Interviewer: What is the starting design, and how does it sit on its target?

Designer: It is a nanobody of 125 residues, set against a helix of a SPOR domain-containing protein from an unclassified Symploca. Every structure and every change in binding here is a computer prediction, not an experimental observation.

Interviewer: So these are the two chains, each numbered straight through, with no antibody numbering scheme.

Target: MNELERQVYLQRLCPWCLIKPLPNMQRTVVGRFRTQNDAEGHMRALHSLMPTNNYIVVFDPAPNQGETSL

Starting nanobody: QVQLVESGGGSVQAGGSLRLSCAASGKISSIRIIGWFRQAPGKEREGVAALLVRADYPYYADSVKGRFTVSLDNAKNTVYLQMNSLKPEDTALYYCAAEETYKEYGGGEKDYDYWGQGTQVTVSA

Predicted complex (target, then binder):
Amino acid sequence: MNELERQVYLQRLCPWCLIKPLPNMQRTVVGRFRTQNDAEGHMRALHSLMPTNNYIVVFDPAPNQGETSL
Amino acid sequence: QVQLVESGGGSVQAGGSLRLSCAASGKISSIRIIGWFRQAPGKEREGVAALLVRADYPYYADSVKGRFTVSLDNAKNTVYLQMNSLKPEDTALYYCAAEETYKEYGGGEKDYDYWGQGTQVTVSA
Repeated sequence: MNELERQVYLQRLCPWCLIKPLPNMQRTVVGRFRTQNDAEGHMRALHSLMPTNNYIVVFDPAPNQGETSL
Repeated sequence: QVQLVESGGGSVQAGGSLRLSCAASGKISSIRIIGWFRQAPGKEREGVAALLVRADYPYYADSVKGRFTVSLDNAKNTVYLQMNSLKPEDTALYYCAAEETYKEYGGGEKDYDYWGQGTQVTVSA
């Protein structure tokens, strides 16, 4: 499985995305998780260290590419 | 209902290492996060590291990344904080704390339900 196919596969399996917003309308993906509960647990762990940081959890499923994936 | 006992504190020269332990007992199956906090004289208590217990996944404050490592020994119900390359600014009273299952609001130390008594770490120049 090449790197692009692996990324698409992981996005389909782990649609819950933990985001750290950055200046200038940018953002960094901190991680992806299979369940909302896992994503929120990771968010709370980060907030316990950096309580003023603005982390968010969003549902961001990848588009289905099964017909063209190889 | 959950008891936390820290150990491993002491005095060390800069560049040295210490390993802190946080032994948990009682009804520990509901614990989701174990956190390490520290409070230096004249400063507010700050988070150092947090471990998602079930995932065995650690996060670190920027000031300690690459120097401190959290690990879990499930058989002993003990979380360790390995502190390497210690600096005088790491001098503080170190606490472990535990967060029970899911809370609707969060942020910082107020999310933690159980606290240890603390163990002193002193790093001399």

Which parts meet?

Designer: In the binder's CDR1, I33 rests against target R44 and A45. In CDR2, A50 meets target A45 and L49, L52 covers G41 and H42, and Y57 leans on H42. Binder Y59 hydrogen-bonds to that histidine and lies against it, A45 and L46. In CDR3, E99 forms a salt bridge with target R44, and Y102 lies beside that arginine. Binder G108 makes a backbone-to-backbone hydrogen bond with target H47, while Y112 touches and hydrogen-bonds to target S48.

Interviewer: Each mutant is compared with the current lead, initially this design. What happens with Y59V and Y102R in the binder?

Designer: The predicted effect is negative, and the model cannot place the mutant reliably. Valine lacks the reach and hydroxyl that Y59 offers target H42, and an arginine at 102 could repel target R44. Either might be responsible.

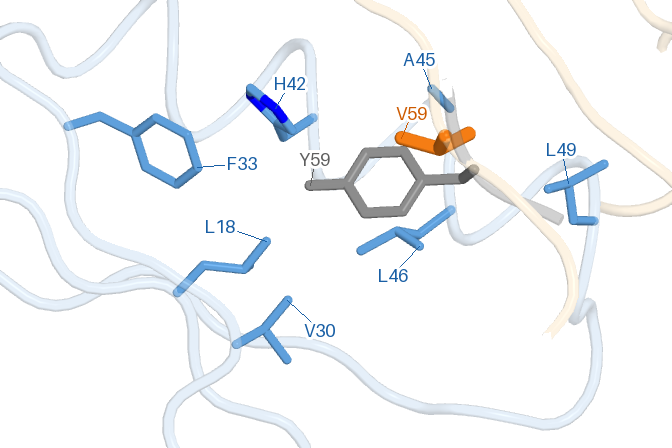
Y59V near target H42, A45 and L46, with the old side chain in gray, the new one in orange and target residues in blue. In every panel, a dashed line is a polar contact in that particular model; the text counts only contacts that most of the models share.

Interviewer: How about R32F with K103N?

Designer: The modelled interaction gets weaker, with no dependable binding arrangement. Binder R32 in CDR1 only grazes target N37 and G41, and K103 in CDR3 grazes R44. Such light contacts do not explain the loss.

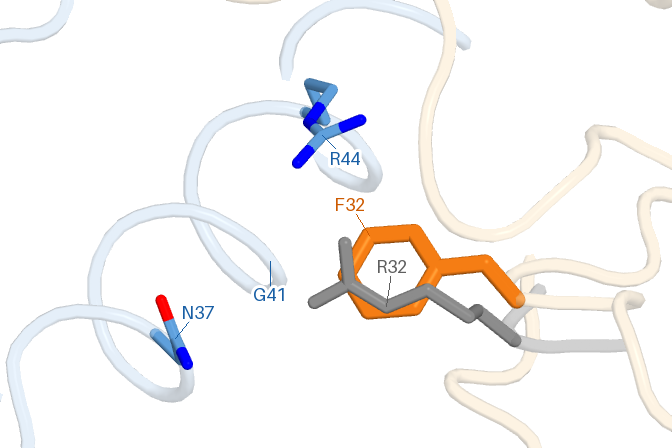
R32F beside target N37, G41 and R44.

Interviewer: What does Y59S do by itself?

Designer: It is inferior by the score, and its placement is uncertain. Serine keeps a hydroxyl, but on a much shorter side chain. I infer that the tyrosine ring matters, both for covering target A45 and L46 and for carrying the hydroxyl out to H42.

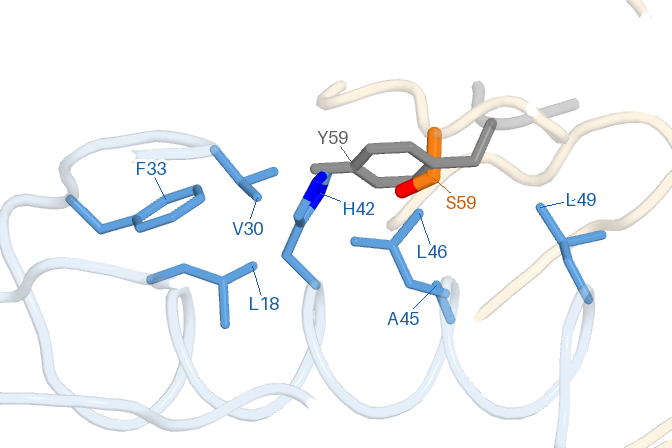
Y59S with target H42, A45, L46 and their neighbors.

Interviewer: And Y57N together with Y59H?

Designer: That mutant is less likely to bind, by the model, which finds no convincing position for it. Both tyrosines normally contact target H42. Histidine keeps an aromatic ring at 59, but a smaller, more polar one, and asparagine removes the ring at 57. Their separate shares are unknown.

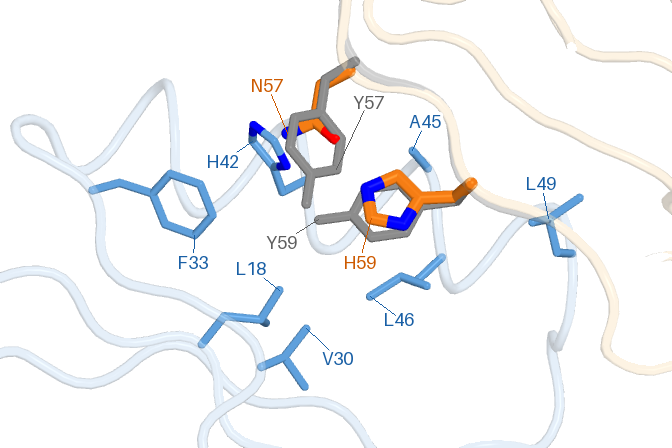
Y59H and Y57N, overlaid on the earlier design's pose, near target H42, A45 and L46.

Interviewer: What comes of V53T?

Designer: The predicted effect is neutral, so the lead stays. Neither side chain at this CDR2 position keeps in contact with the target, and threonine has nearly the shape of valine.

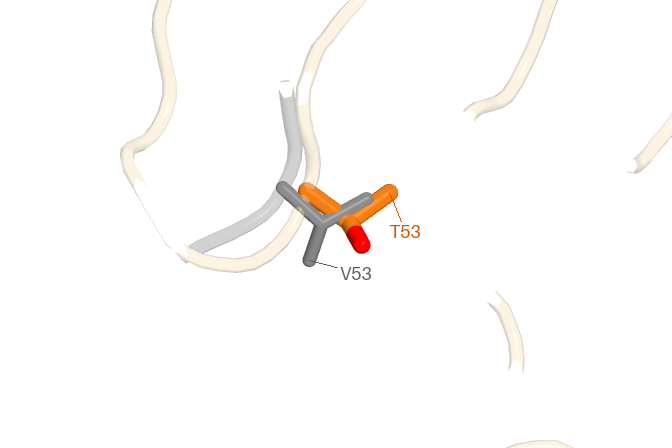
V53T, with no target residue near enough to draw.

Interviewer: Suppose Y59S is combined with Y112T?

Designer: The modelled interaction gets much weaker, and no trustworthy pose emerges. Both tyrosines are gone, one from target H42 and the other from S48. The drop exceeds that of Y59S alone, which suggests that binder Y112 contributes too, perhaps because threonine cannot reach as far.

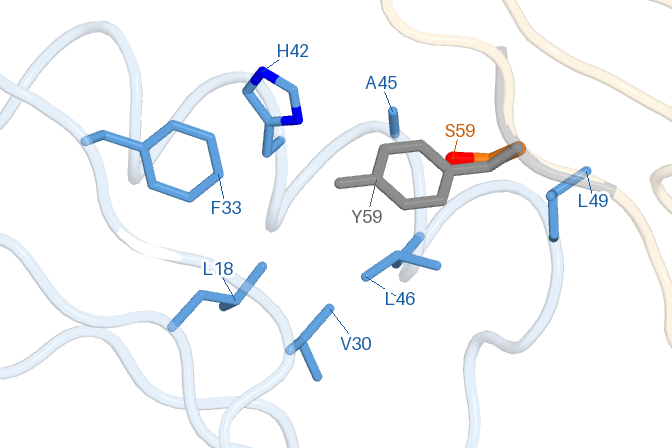
Y59S from the double mutant, overlaid on the earlier design's pose, near target H42, A45 and L46.

Interviewer: What about P58A?

Designer: It is superior by the score and becomes the current lead. Neither proline nor alanine makes lasting contact with the target, so contacts do not account for the gain. The position lies between binder Y57 and Y59, and freeing the backbone from proline's ring may help them settle, but that is conjecture.

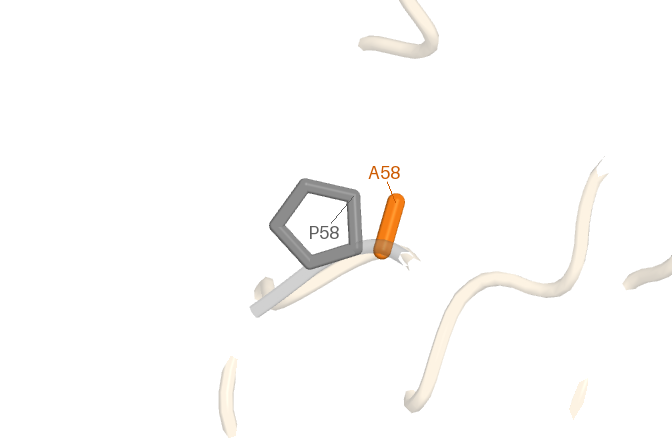
P58A, with no target residue within drawing range.

Interviewer: On that lead, how does Y57N fare alone?

Designer: The predicted effect is strongly negative. The lead's Y57 lies against target H42, whereas the mutant has no clear docking position. A small amide probably cannot replace the broad surface that a ring presents to histidine.

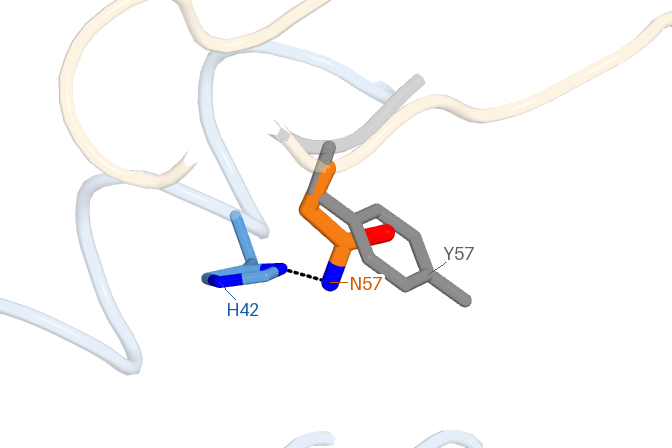
Y57N next to target H42.

Interviewer: What is the result of R32E and A50E?

Designer: The mutant is far less likely to bind, by the model, and its pose is unresolved. Binder R32 sits near the like charge of target R44, so glutamate might seem suitable there. But binder A50 fits against target A45, where a longer, charged side chain could be crowded and cut off from water. I suspect that substitution, though the pair does not isolate it.

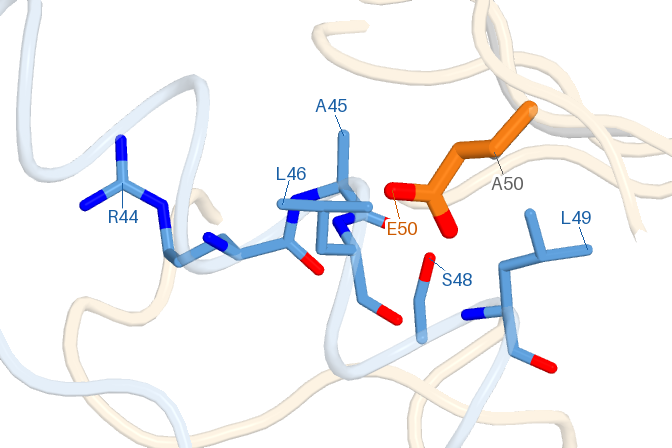
A50E, overlaid on the earlier design's pose, near target A45, L46 and L49.

Interviewer: And Y57S?

Designer: Again the modelled interaction gets weaker, and the model is unsure where the binder sits. Like asparagine, serine is small and polar. Together they suggest that target H42 favors the ring at 57, and that hydrogen-bonding ability alone does not replace it.

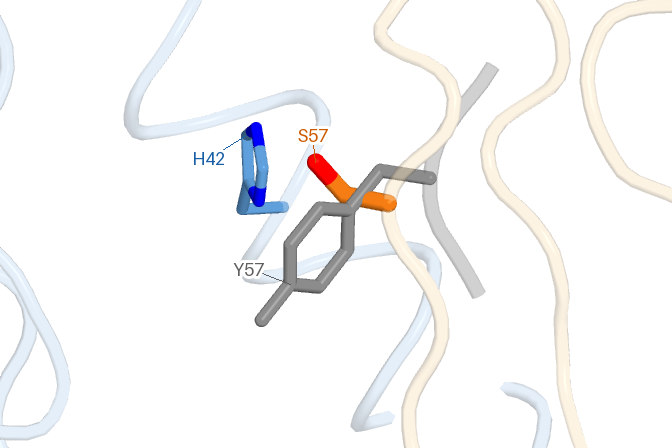
Y57S next to target H42.

Interviewer: What does L52F do?

Designer: By the score it is about level, and it is not kept. Leucine covers target G41 and H42, but phenylalanine contacts target I19 in a different pose. The tie therefore does not show that a larger ring fits the original site.

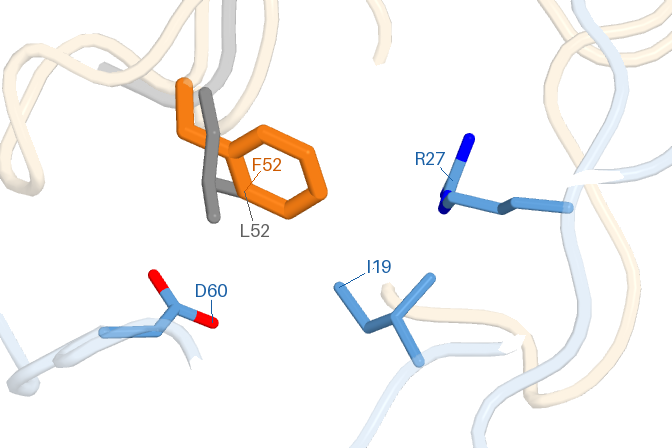
L52F near target I19, R27 and D60, with the old binder overlaid on the new pose.

Interviewer: And L52V at the same position?

Designer: The predicted effect is negligible, and leucine stays. The shorter valine keeps the contact with target H42 and gives up G41, so that extra reach appears dispensable.

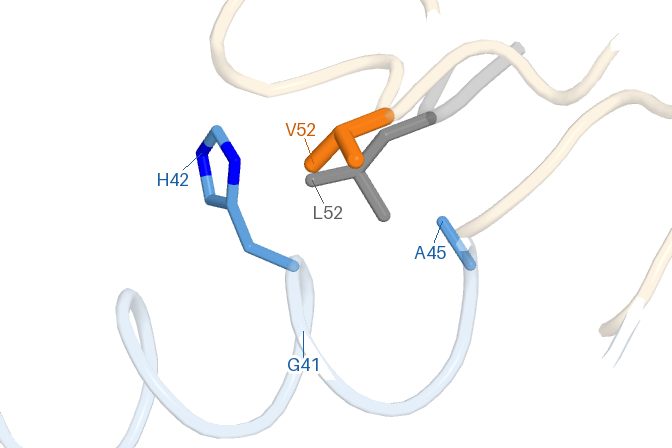
L52V beside target G41, H42 and A45.

Interviewer: How does R32K turn out?

Designer: The modelled interaction gets stronger, making this the current lead, with P58A retained. Lysine just brushes target N37, and the close approach of like charges at target R44 disappears. Binder E99 regains its salt bridge to R44, absent in the previous lead, and Y102 adds contacts with target E40 and G41, while I33 loses A45. Lysine is still positive, so the benefit probably comes from where the charge sits.

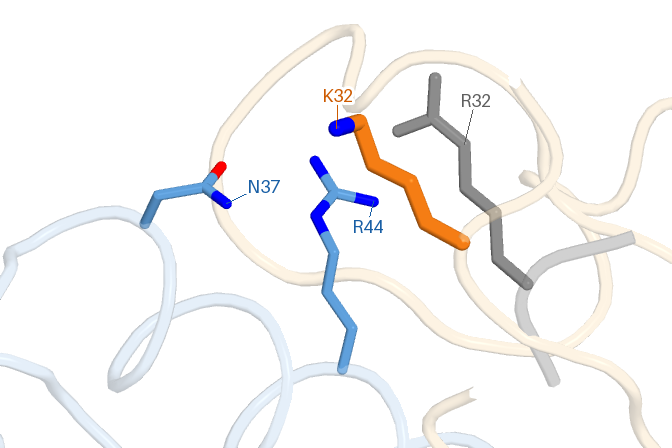
R32K near target N37 and R44.

Interviewer: What about Y102D with Y105R?

Designer: The pair is inferior by the score. Binder Y102 spans target E40, G41 and R44, whereas aspartate only skims R44. At 105, tyrosine lightly touches R44, and arginine lightly touches R44 and H47. Binder I33 recovers target A45, but G106 loses its backbone hydrogen bond to H47, and D111 its salt bridge to R44. Lost ring surface or added positive charge could each unsettle CDR3.

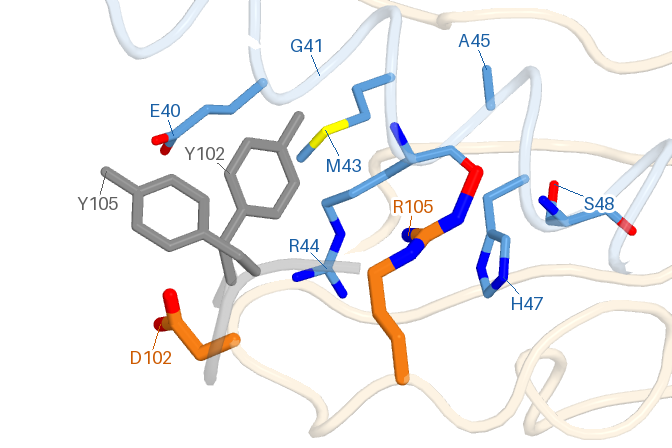
Y102D and Y105R around target E40, G41, R44 and H47.

Interviewer: And G106D?

Designer: Its predicted effect is negative. The glycine's backbone hydrogen-bonds to target H47, while aspartate holds no consistent contact. Binder I33 and A50 pick up target A45 and L49 respectively, without compensating. Glycine may allow a backbone turn that aspartate makes less comfortable.

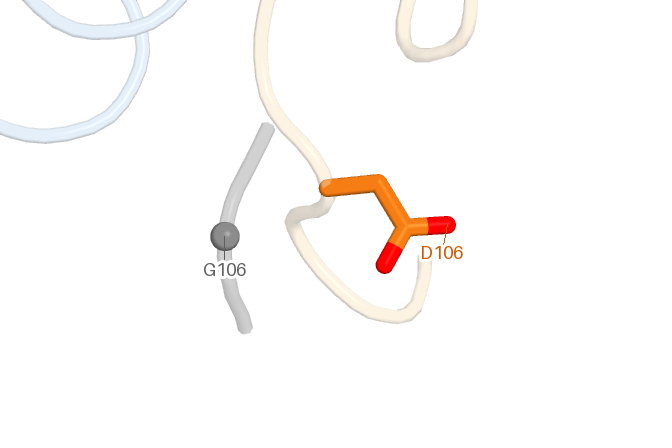
G106D, with the old binder overlaid on the new pose and no target residue close enough to draw.

Interviewer: What happens with E104D and D111S?

Designer: This mutant is more likely to bind, by the model, and takes the lead. Binder E104 only grazes target R44, but D104 forms both a salt bridge and a backbone hydrogen bond with it. Meanwhile, serine at 111 gives up the aspartate's salt bridge and keeps just a faint contact. The arginine changes partners, perhaps to a better-placed one, though neither substitution can take the credit alone.

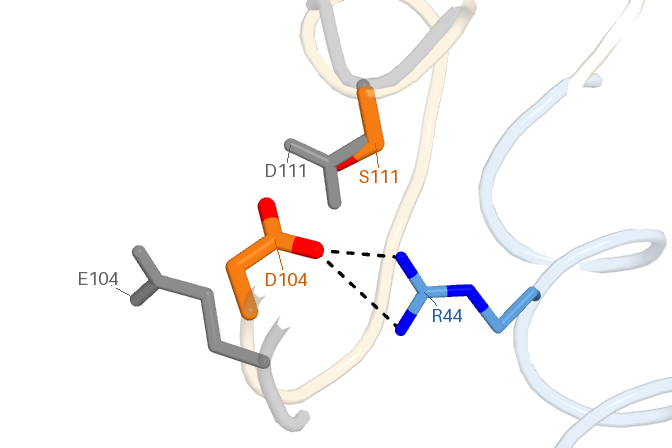
E104D and D111S around target R44.

Interviewer: Which design is best overall?

Designer: That last one, carrying R32K, P58A, E104D and D111S. It is far superior to the start by the score, although its predicted interface is only moderately certain. That interface also includes a salt bridge from binder R54 to target D38, and binder Y105 resting on target M43.

Final nanobody: QVQLVESGGGSVQAGGSLRLSCAASGKISSIKIIGWFRQAPGKEREGVAALLVRADYAYYADSVKGRFTVSLDNAKNTVYLQMNSLKPEDTALYYCAAEETYKDYGGGEKSYDYWGQGTQVTVSA

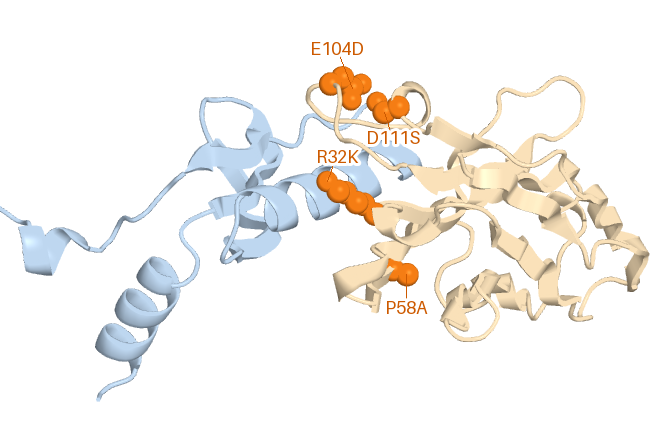
The final complex, with the target in pale blue, the binder in pale orange and side chains that differ from the start as orange spheres.

Interviewer: So what does this target want from a binder?

Designer: The predictions favor aromatic cover around target H42, supplied by binder Y57 and Y59, with the latter also providing a hydrogen bond. Around target R44, they favor well-placed acids at binder 99 and 104, and lysine over arginine at 32. Glycine suits binder 106 beside target H47, alanine suits 58, and either leucine or valine serves at 52. With less certainty, since these change only in pairs, they favor tyrosines at 102 and 112 and a small, uncharged residue at 50.

The things to avoid are small polar replacements for the tyrosines at 57 and 59, aspartate at 106, and probably a charge against target A45 or a positive group crowding R44. An acid near that arginine is not enough in itself: in these predictions, its placement appears to matter.